# How a nanobody fits a PadR family regulator from Nocardia

The starting design was a nanobody (VHH) of 125 residues, modelled against a PadR family transcriptional regulator from Nocardia. Its CDR3 loop lay across several target helices, while CDR2, helped by CDR1 and the framework, covered the end of one helix and the neighboring loops and strands. All structures and binding effects described here were predicted by computation, and none was measured in a laboratory.

Target sequence: MNDHGEYISDDGNERASSTPAQSNRTWNPLRARRERNIRRVAAVLLALPDDRHFGYELARRAGISSGAAYPILWRMRADTWLQEGWEEEPSDRPPRRYYWLTVSGQRELTALLRAT

Starting nanobody sequence: EVQLVESGGGVVQPGGSLRLSCAASGFTFSSYAMYWYRQAAGIERELIASINTDGWTFYVDSVKGRFTISRDNSENTMYLQMNSLRAEDTGLYYCAKPEYSDNDIQFFLDFKYYWGQGTLVTVSS

Computed backbone of the complex, before any changes:
Amino acid sequence: MNDHGEYISDDGNERASSTPAQSNRTWNPLRARRERNIRRVAAVLLALPDDRHFGYELARRAGISSGAAYPILWRMRADTWLQEGWEEEPSDRPPRRYYWLTVSGQRELTALLRAT
Amino acid sequence: EVQLVESGGGVVQPGGSLRLSCAASGFTFSSYAMYWYRQAAGIERELIASINTDGWTFYVDSVKGRFTISRDNSENTMYLQMNSLRAEDTGLYYCAKPEYSDNDIQFFLDFKYYWGQGTLVTVSS
Repeated sequence: MNDHGEYISDDGNERASSTPAQSNRTWNPLRARRERNIRRVAAVLLALPDDRHFGYELARRAGISSGAAYPILWRMRADTWLQEGWEEEPSDRPPRRYYWLTVSGQRELTALLRAT
Repeated sequence: EVQLVESGGGVVQPGGSLRLSCAASGFTFSSYAMYWYRQAAGIERELIASINTDGWTFYVDSVKGRFTISRDNSENTMYLQMNSLRAEDTGLYYCAKPEYSDNDIQFFLDFKYYWGQGTLVTVSS
């Protein structure tokens, strides 16, 4: 889970985390990897659009690490495409967060996967 | 032509309240999720709250419980009720409309929004 939220700027993603000599070229491996990961998460969600999903299961089904999945899920929450809840559980273990698609989330993610 | 006009900002003491409005025109307001961002001096704009077409909301932790986003589709207006204001809430507050015409994945990567001009909130004693 990413508590910092997405600090969005026009120069966008995580490119500023390093000091690249000629950043901002059209090809960016980090951007391409993020795009692939977003599409993979969307496909998992849309395969079972009426279910609730735990984040670790989404990451595994999407074939990506939890570190890659949770920022995507945060963004989908921020856009209200997902909502979240907490599994009620014994006090002896960490609570599990689950996610589920909103009506708008199903619509937007369907459009996302259709576009190239 | 998309236009977003924020209002309701002002100077308030800590613990006070303000209600911000965003009057929207130039698009079908009820068809879009809408967003509030804020920008403090020297910091990039940050998302603080959003509301979708189905009425679902999102808040970042720093404002949860203190701020309430709402919309009135018959008036094409989004609101932000801000209670228990703190000095760190000082900044320019922007409403934002997403631009879905760039489609899907680029929206996730590049955050294309139409923005208002912002309304200033100053919380000071």

Residues are numbered sequentially along each chain, without an antibody numbering scheme. On the CDR2 side, the binder's Trp56 rested on target Gln83, Trp100 and Thr102, and Tyr35 of CDR1 hydrogen-bonded to target Asp79. In CDR3, the binder's Ile105 and Phe108 shared a patch that included target Ile38 and Leu112.

Each variant was made from, and compared with, the baseline, meaning the best design up to that point.

## CDR2 and the surface around target Ala78 and Thr80

F58Y added a hydroxyl to the binder's Phe58, whose ring lay against target Trp74, Arg77 and Ala78. The variant was a far poorer predicted binder than the starting design. It could not be placed reliably on the target, so its contacts were unknown. The site may have lacked room for the hydroxyl, or a partner to repay the cost of taking it out of water.

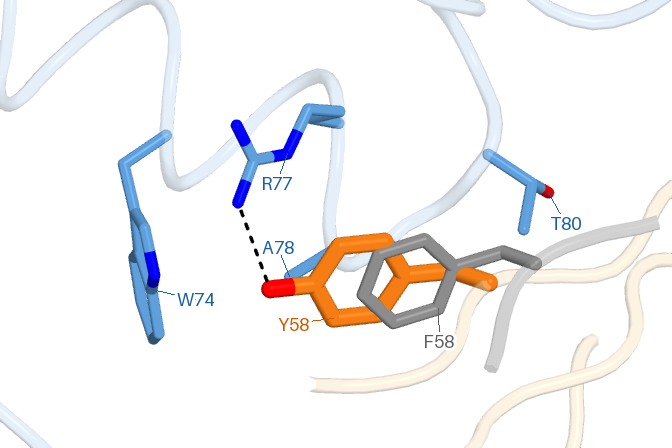
F58Y is shown with the old side chain in gray, the new one in orange, and target Trp74, Arg77, Ala78 and Thr80 in blue. These views use one predicted model apiece and draw its polar contacts as dashes; some don't hold up in repeat predictions, and the text doesn't count them.

N52T changed the binder's Asn52, which touched target Thr80 and hydrogen-bonded to its backbone, its side chain and target Ser104. This substitution was computed to be strongly unfavorable, and no dependable binding arrangement emerged. Threonine is polar too, but its short, branched side chain probably could not reach the partners that the amide had linked.

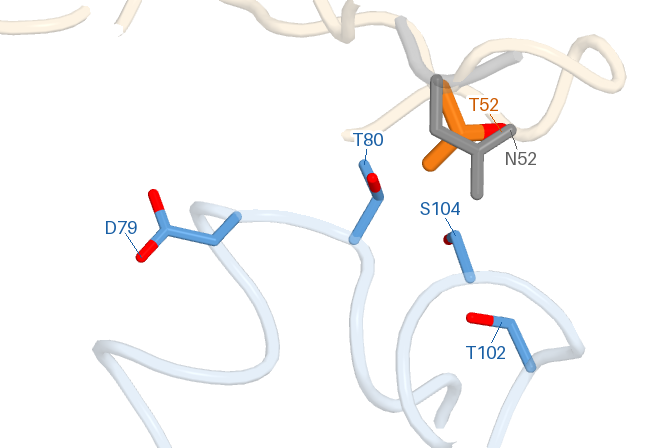
N52T is overlaid on the baseline pose beside target Asp79, Thr80 and Ser104.

F58D put a carboxylate where the binder's phenyl ring met target Trp74, Arg77 and Ala78. By the score, the result was far inferior to the baseline, and its position on the target was uncertain. An acid might seem a natural partner for Arg77, but any attraction apparently failed to make up for the loss of a broad nonpolar face.

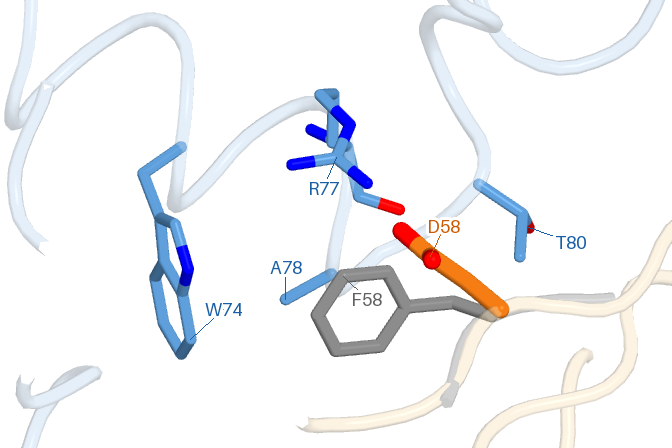
F58D is superimposed on the baseline pose with target Trp74, Arg77 and Ala78.

N52L exchanged the binder amide that bonded to target Thr80 and Ser104 for a hydrocarbon of similar size. The variant was expected to be a much weaker binder, and it gave no trustworthy complex. Leucine's side chain cannot form hydrogen bonds. Together with N52T, this suggested that the position needed both asparagine's reach and its polarity.

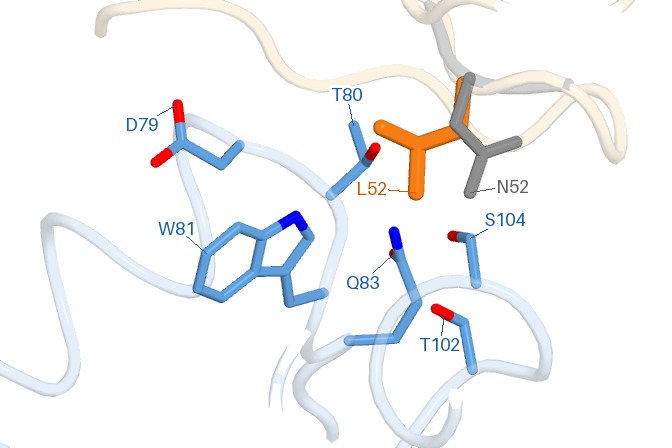
N52L is laid onto the baseline pose among target Asp79, Thr80, Trp81 and Ser104.

S50I enlarged the binder's Ser50, which hydrogen-bonded to the backbone of target Ala78. The change was computed to be highly unfavorable and left the binding geometry unresolved. A serine that reaches a partner's backbone often sits in a tight space, so isoleucine may have crowded the interface as well as removing the bond.

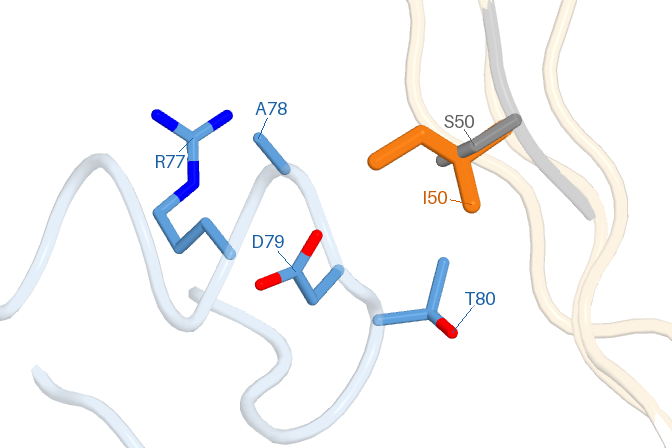
S50I is overlaid on the baseline pose next to target Arg77, Ala78 and Asp79.

## CDR3 beside target Arg31

L109D placed an acid at the binder's Leu109, which leaned on target Arg31. This made a far poorer predicted binder, with no well-defined placement, and the starting design remained the baseline. Arginine has a hydrocarbon stem beneath its charged tip, and leucine may have supplied nonpolar contact that aspartate could not.

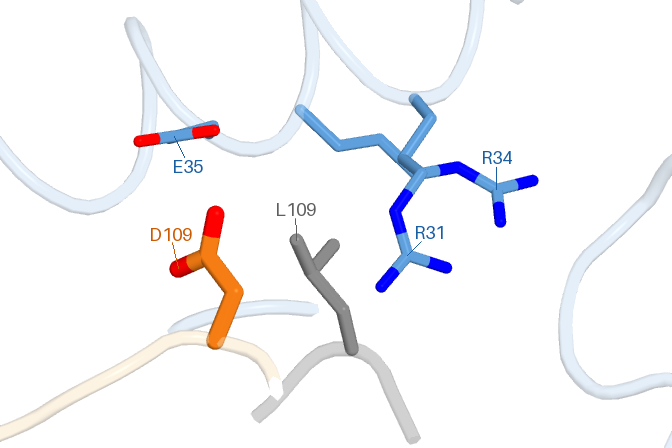
L109D is set onto the baseline pose with target Arg31, Arg34 and Glu35.

## CDR1 and CDR2 along target Trp74 to Thr80

A33I added bulk to the binder's Ala33, a CDR1 residue that only grazed target Thr80. The variant was superior by the score and became the baseline. Ile33 packed against target Asp79, and the nanobody shifted. Binder Leu47 reached target Trp74 and binder Asp54 formed a salt bridge with target Arg107, although binder Asp61 approached the similarly charged target Glu84. The binder also lost Asn52's bond to the target Thr80 backbone and Ile105's contact with target Arg39. Filling spare space probably helped, though that effect could not be separated from the wider rearrangement.

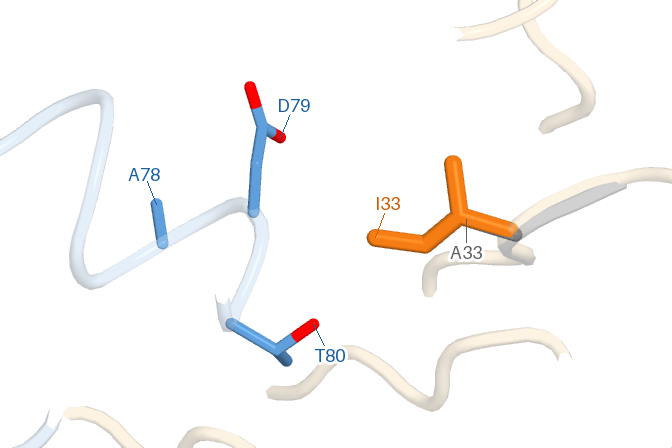
A33I is shown near target Ala78, Asp79 and Thr80, with the previous binder laid onto the new pose.

F58M gave the new baseline a flexible, nonpolar side chain in place of the ring touching target Trp74, Arg77 and Ala78. It was expected to be a much weaker binder, and its contacts could not be assigned with confidence. Hydrophobicity alone therefore seemed insufficient. The results for tyrosine, aspartate and methionine all fitted a preference for a flat ring without a polar tip.

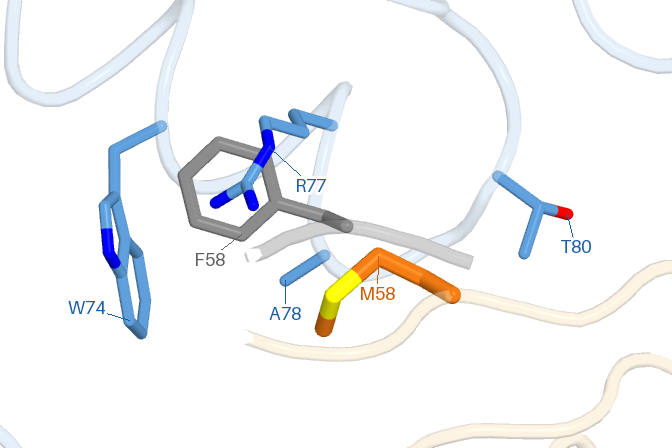
F58M is shown against target Trp74, Arg77, Ala78 and Thr80.

## CDR3 across the target helices

L109D was also tested in the Ile33 baseline, where the binder's Leu109 touched target Arg31, Arg34 and Glu35 and made a backbone hydrogen bond to Arg34. It was again computed to be strongly unfavorable, without a reliable bound structure. The agreement between the two backgrounds supported the inference that packing mattered more here than offering the arginines an opposite charge.

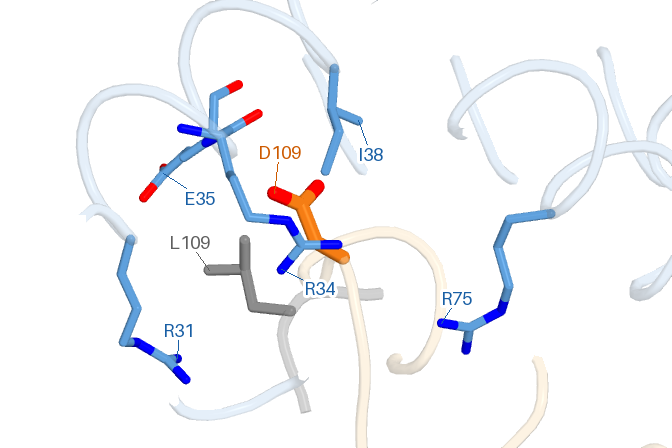
L109D is overlaid on the Ile33 baseline pose beside target Arg31, Arg34, Glu35 and Ile38.

D102R reversed the charge of the binder's Asp102, which sat against another acid, target Glu108. The variant was a better predicted binder, and the substitution was carried forward. In the shifted pose, Arg102 had no consistent target partner, so relief of repulsion was a likelier explanation than a new bond at this position. Binder Asn52 gained a hydrogen bond to the target Asp79 backbone, and binder Ile105 gained contact with target Ile38 and Arg39. Meanwhile, binder Asp54 lost its salt bridge to target Arg107, and binder Phe107 lost its backbone bond to target Arg75 and its packing against Asp79.

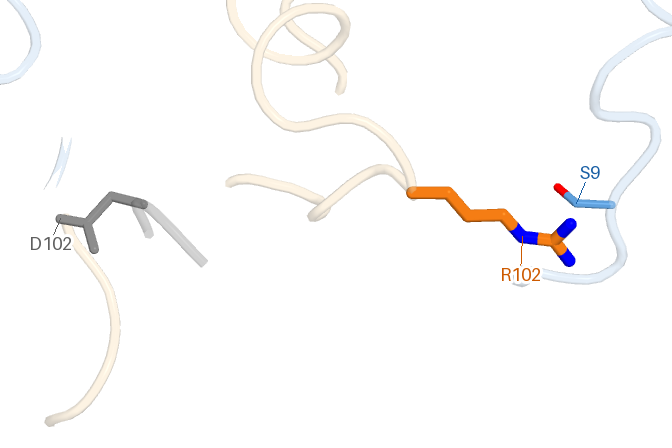
D102R is shown near target Ser9, with the previous binder superimposed on the new pose.

F111P replaced the binder's Phe111, which rested on target Arg75, with proline. The change was computed to be favorable and joined the baseline. Pro111 hardly reached Arg75, but the pose adjusted and the backbone of binder Phe108 gained a hydrogen bond to that arginine. The salt bridge from binder Asp110 to target Arg31 disappeared, as did a hydrogen bond from binder Tyr113 to Arg75. These contacts did not clearly explain the gain. Proline restricts backbone rotation and may have favored a useful loop shape.

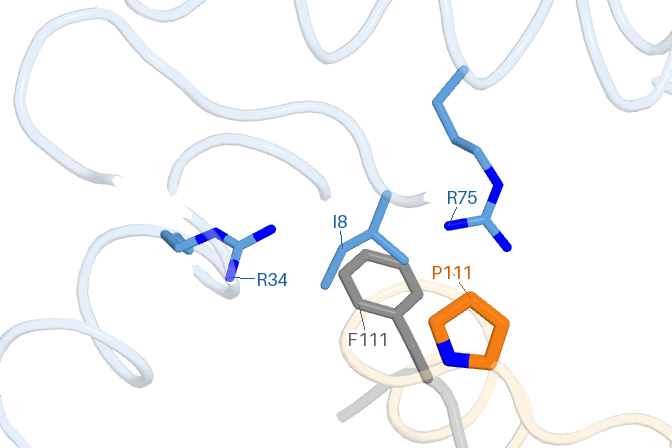
F111P is shown with target Ile8, Arg34 and Arg75.

D110K reversed the charge of the binder's Asp110, which by then only brushed target Ala21 and Arg31. Expected to be a stronger binder, this variant became the baseline. Lys110 lay near the like-charged target Arg34, and the nanobody moved again. Binder Leu47 picked up contact with target Trp74, while binder Asp61 and Arg102 approached like charges at target Glu84 and Arg75, respectively. Hydrogen bonds were lost from binder Asn52 to target Ser104, binder Gln106 to target Arg31, and the binder Phe108 backbone to target Arg75. Most of these changes looked costly, so the contacts left the improvement unexplained.

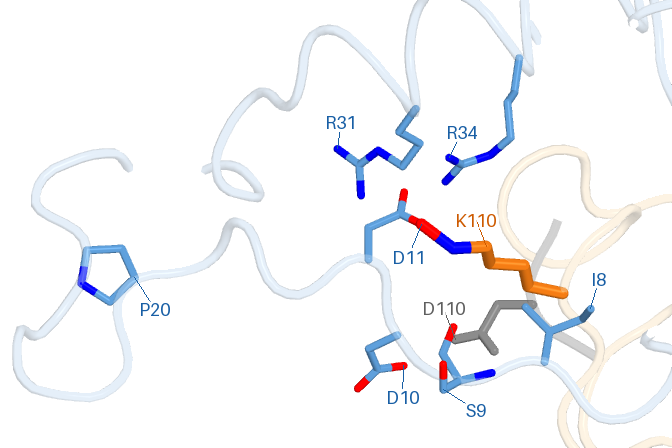
D110K is shown among target Asp10, Asp11, Pro20, Arg31 and Arg34.

N103S shortened the binder's Asn103, which hydrogen-bonded to target Glu108 and touched target Ala111 and Leu112. Predicted binding was about unchanged, and the baseline kept asparagine. Ser103 preserved the packing without the hydrogen bond, while binder Phe108 gained contact with target Leu112. Either the bond contributed little, it seemed, or the added packing offset its loss.

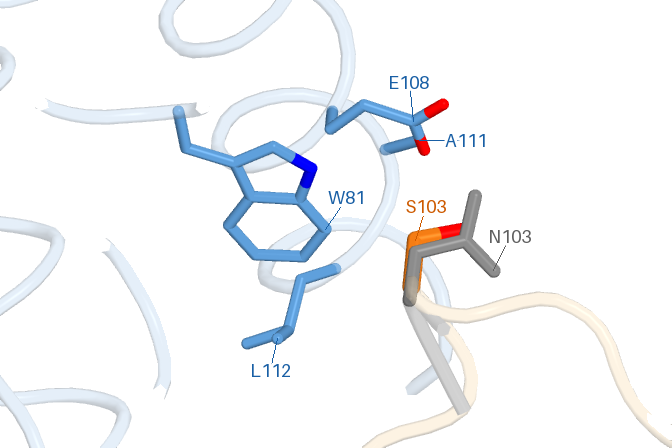
N103S is shown beside target Trp81, Glu108, Ala111 and Leu112.

K110H introduced histidine at the binder's Lys110, whose positive charge lay close to target Arg34. The two designs were roughly level by the score, so lysine stayed. His110 packed against Arg34 without the like-charge pairing. Since histidine is mostly uncharged at neutral pH, the earlier benefit of D110K may have owed more to removing aspartate than to adding a positive charge.

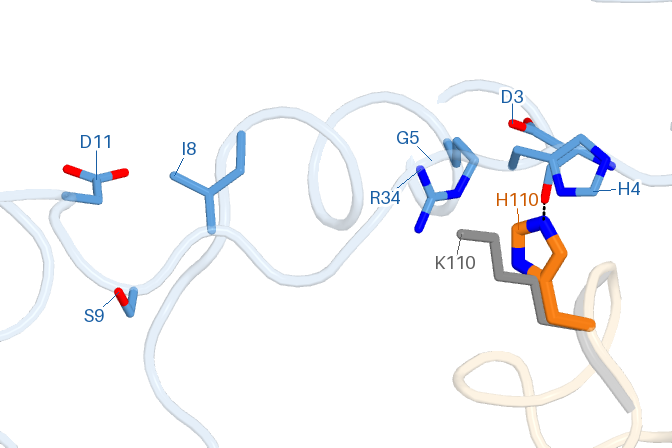
K110H is shown with target Arg34 and N-terminal residues including Ile8, Ser9 and Asp11.

R102N neutralized the binder's Arg102, which in this baseline lay near target Arg75, packed against target Asp79 and Trp81, and formed a salt bridge with Asp79. The variant was a poorer predicted binder and was set aside. Asn102 kept the packing but lost the salt bridge. Binder Phe108 gained contact with target Ile72, and binder Lys110 was no longer close to target Arg34, yet these changes apparently did not compensate. Arginine's advantage over both aspartate and asparagine suggested that a positive charge suited the region around target Asp79 and Glu108.

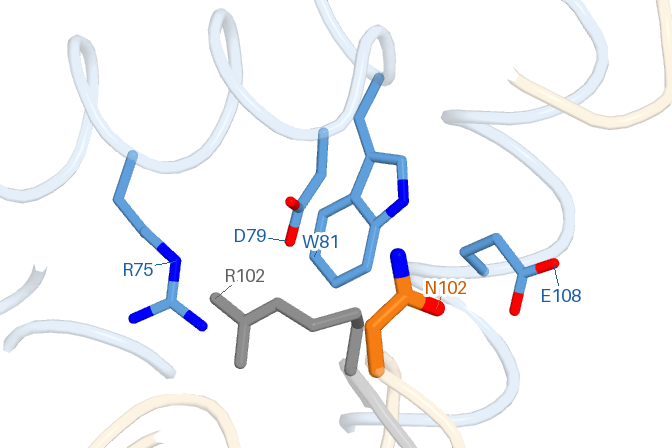
R102N is shown among target Arg75, Asp79, Trp81 and Glu108.

P111L substituted leucine for the binder's Pro111, which made only glancing contact with target Arg75. The variant was far inferior by the score, and proline was retained. Leu111 touched target Gly5 in an altered pose, and binder Arg102 lost its packing and salt bridge with target Asp79, along with its proximity to Arg75. Proline had thus outranked two larger hydrophobic residues, consistent with a role in shaping CDR3 and positioning other side chains.

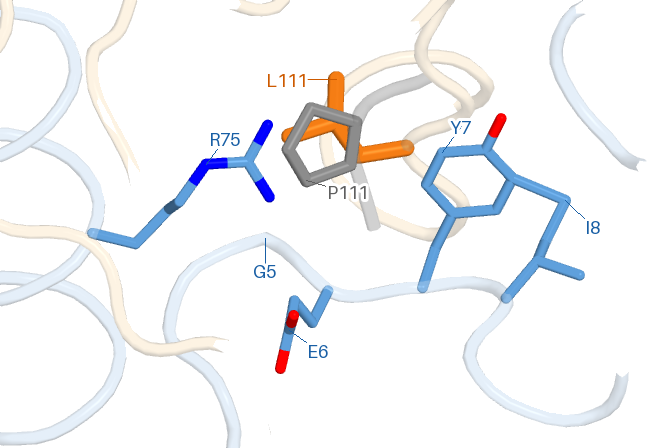
P111L is shown near target Gly5, Tyr7, Ile8 and Arg75.

## The interface as a whole

The best design in the series carried A33I+D102R+D110K+F111P. It was expected to be a much stronger binder than the starting design, and its interface was modelled with confidence.

Final nanobody sequence: EVQLVESGGGVVQPGGSLRLSCAASGFTFSSYIMYWYRQAAGIERELIASINTDGWTFYVDSVKGRFTISRDNSENTMYLQMNSLRAEDTGLYYCAKPEYSRNDIQFFLKPKYYWGQGTLVTVSS

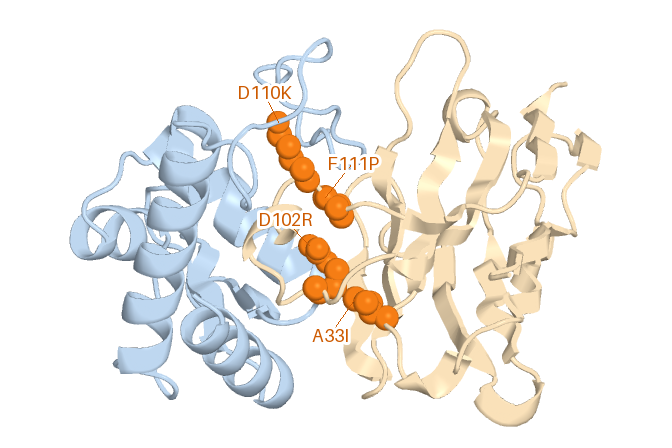
The final complex is shown with the target in pale blue, the binder in pale orange, and the side chains of A33I+D102R+D110K+F111P as orange spheres.

Along target Trp74 to Thr80, the predictions favored a close fit from the binder: phenylalanine at 58, a small hydrogen-bonding serine at 50, asparagine's amide at 52, and isoleucine over alanine at 33. Binder Tyr35 and Trp56 also held contacts on this side, although neither was varied.

In CDR3, the predictions favored nonpolar leucine at 109, which ended up against target Arg34, Ile38, Ile72 and Arg75, with the unvaried binder Ile105 and Phe108 extending the hydrophobic patch. They also favored arginine at 102, within reach of target Asp79, and proline at 111. Other binder positions were more tolerant, with asparagine or serine serving at 103 and lysine or histidine at 110.

By these predictions, a binder for this target should avoid aspartate at 102, 109 and 110, even where target arginines lie nearby, and large hydrophobic side chains at 50 and 111. It should also keep Asn52 and Phe58, where even seemingly conservative replacements were computed to be strongly unfavorable.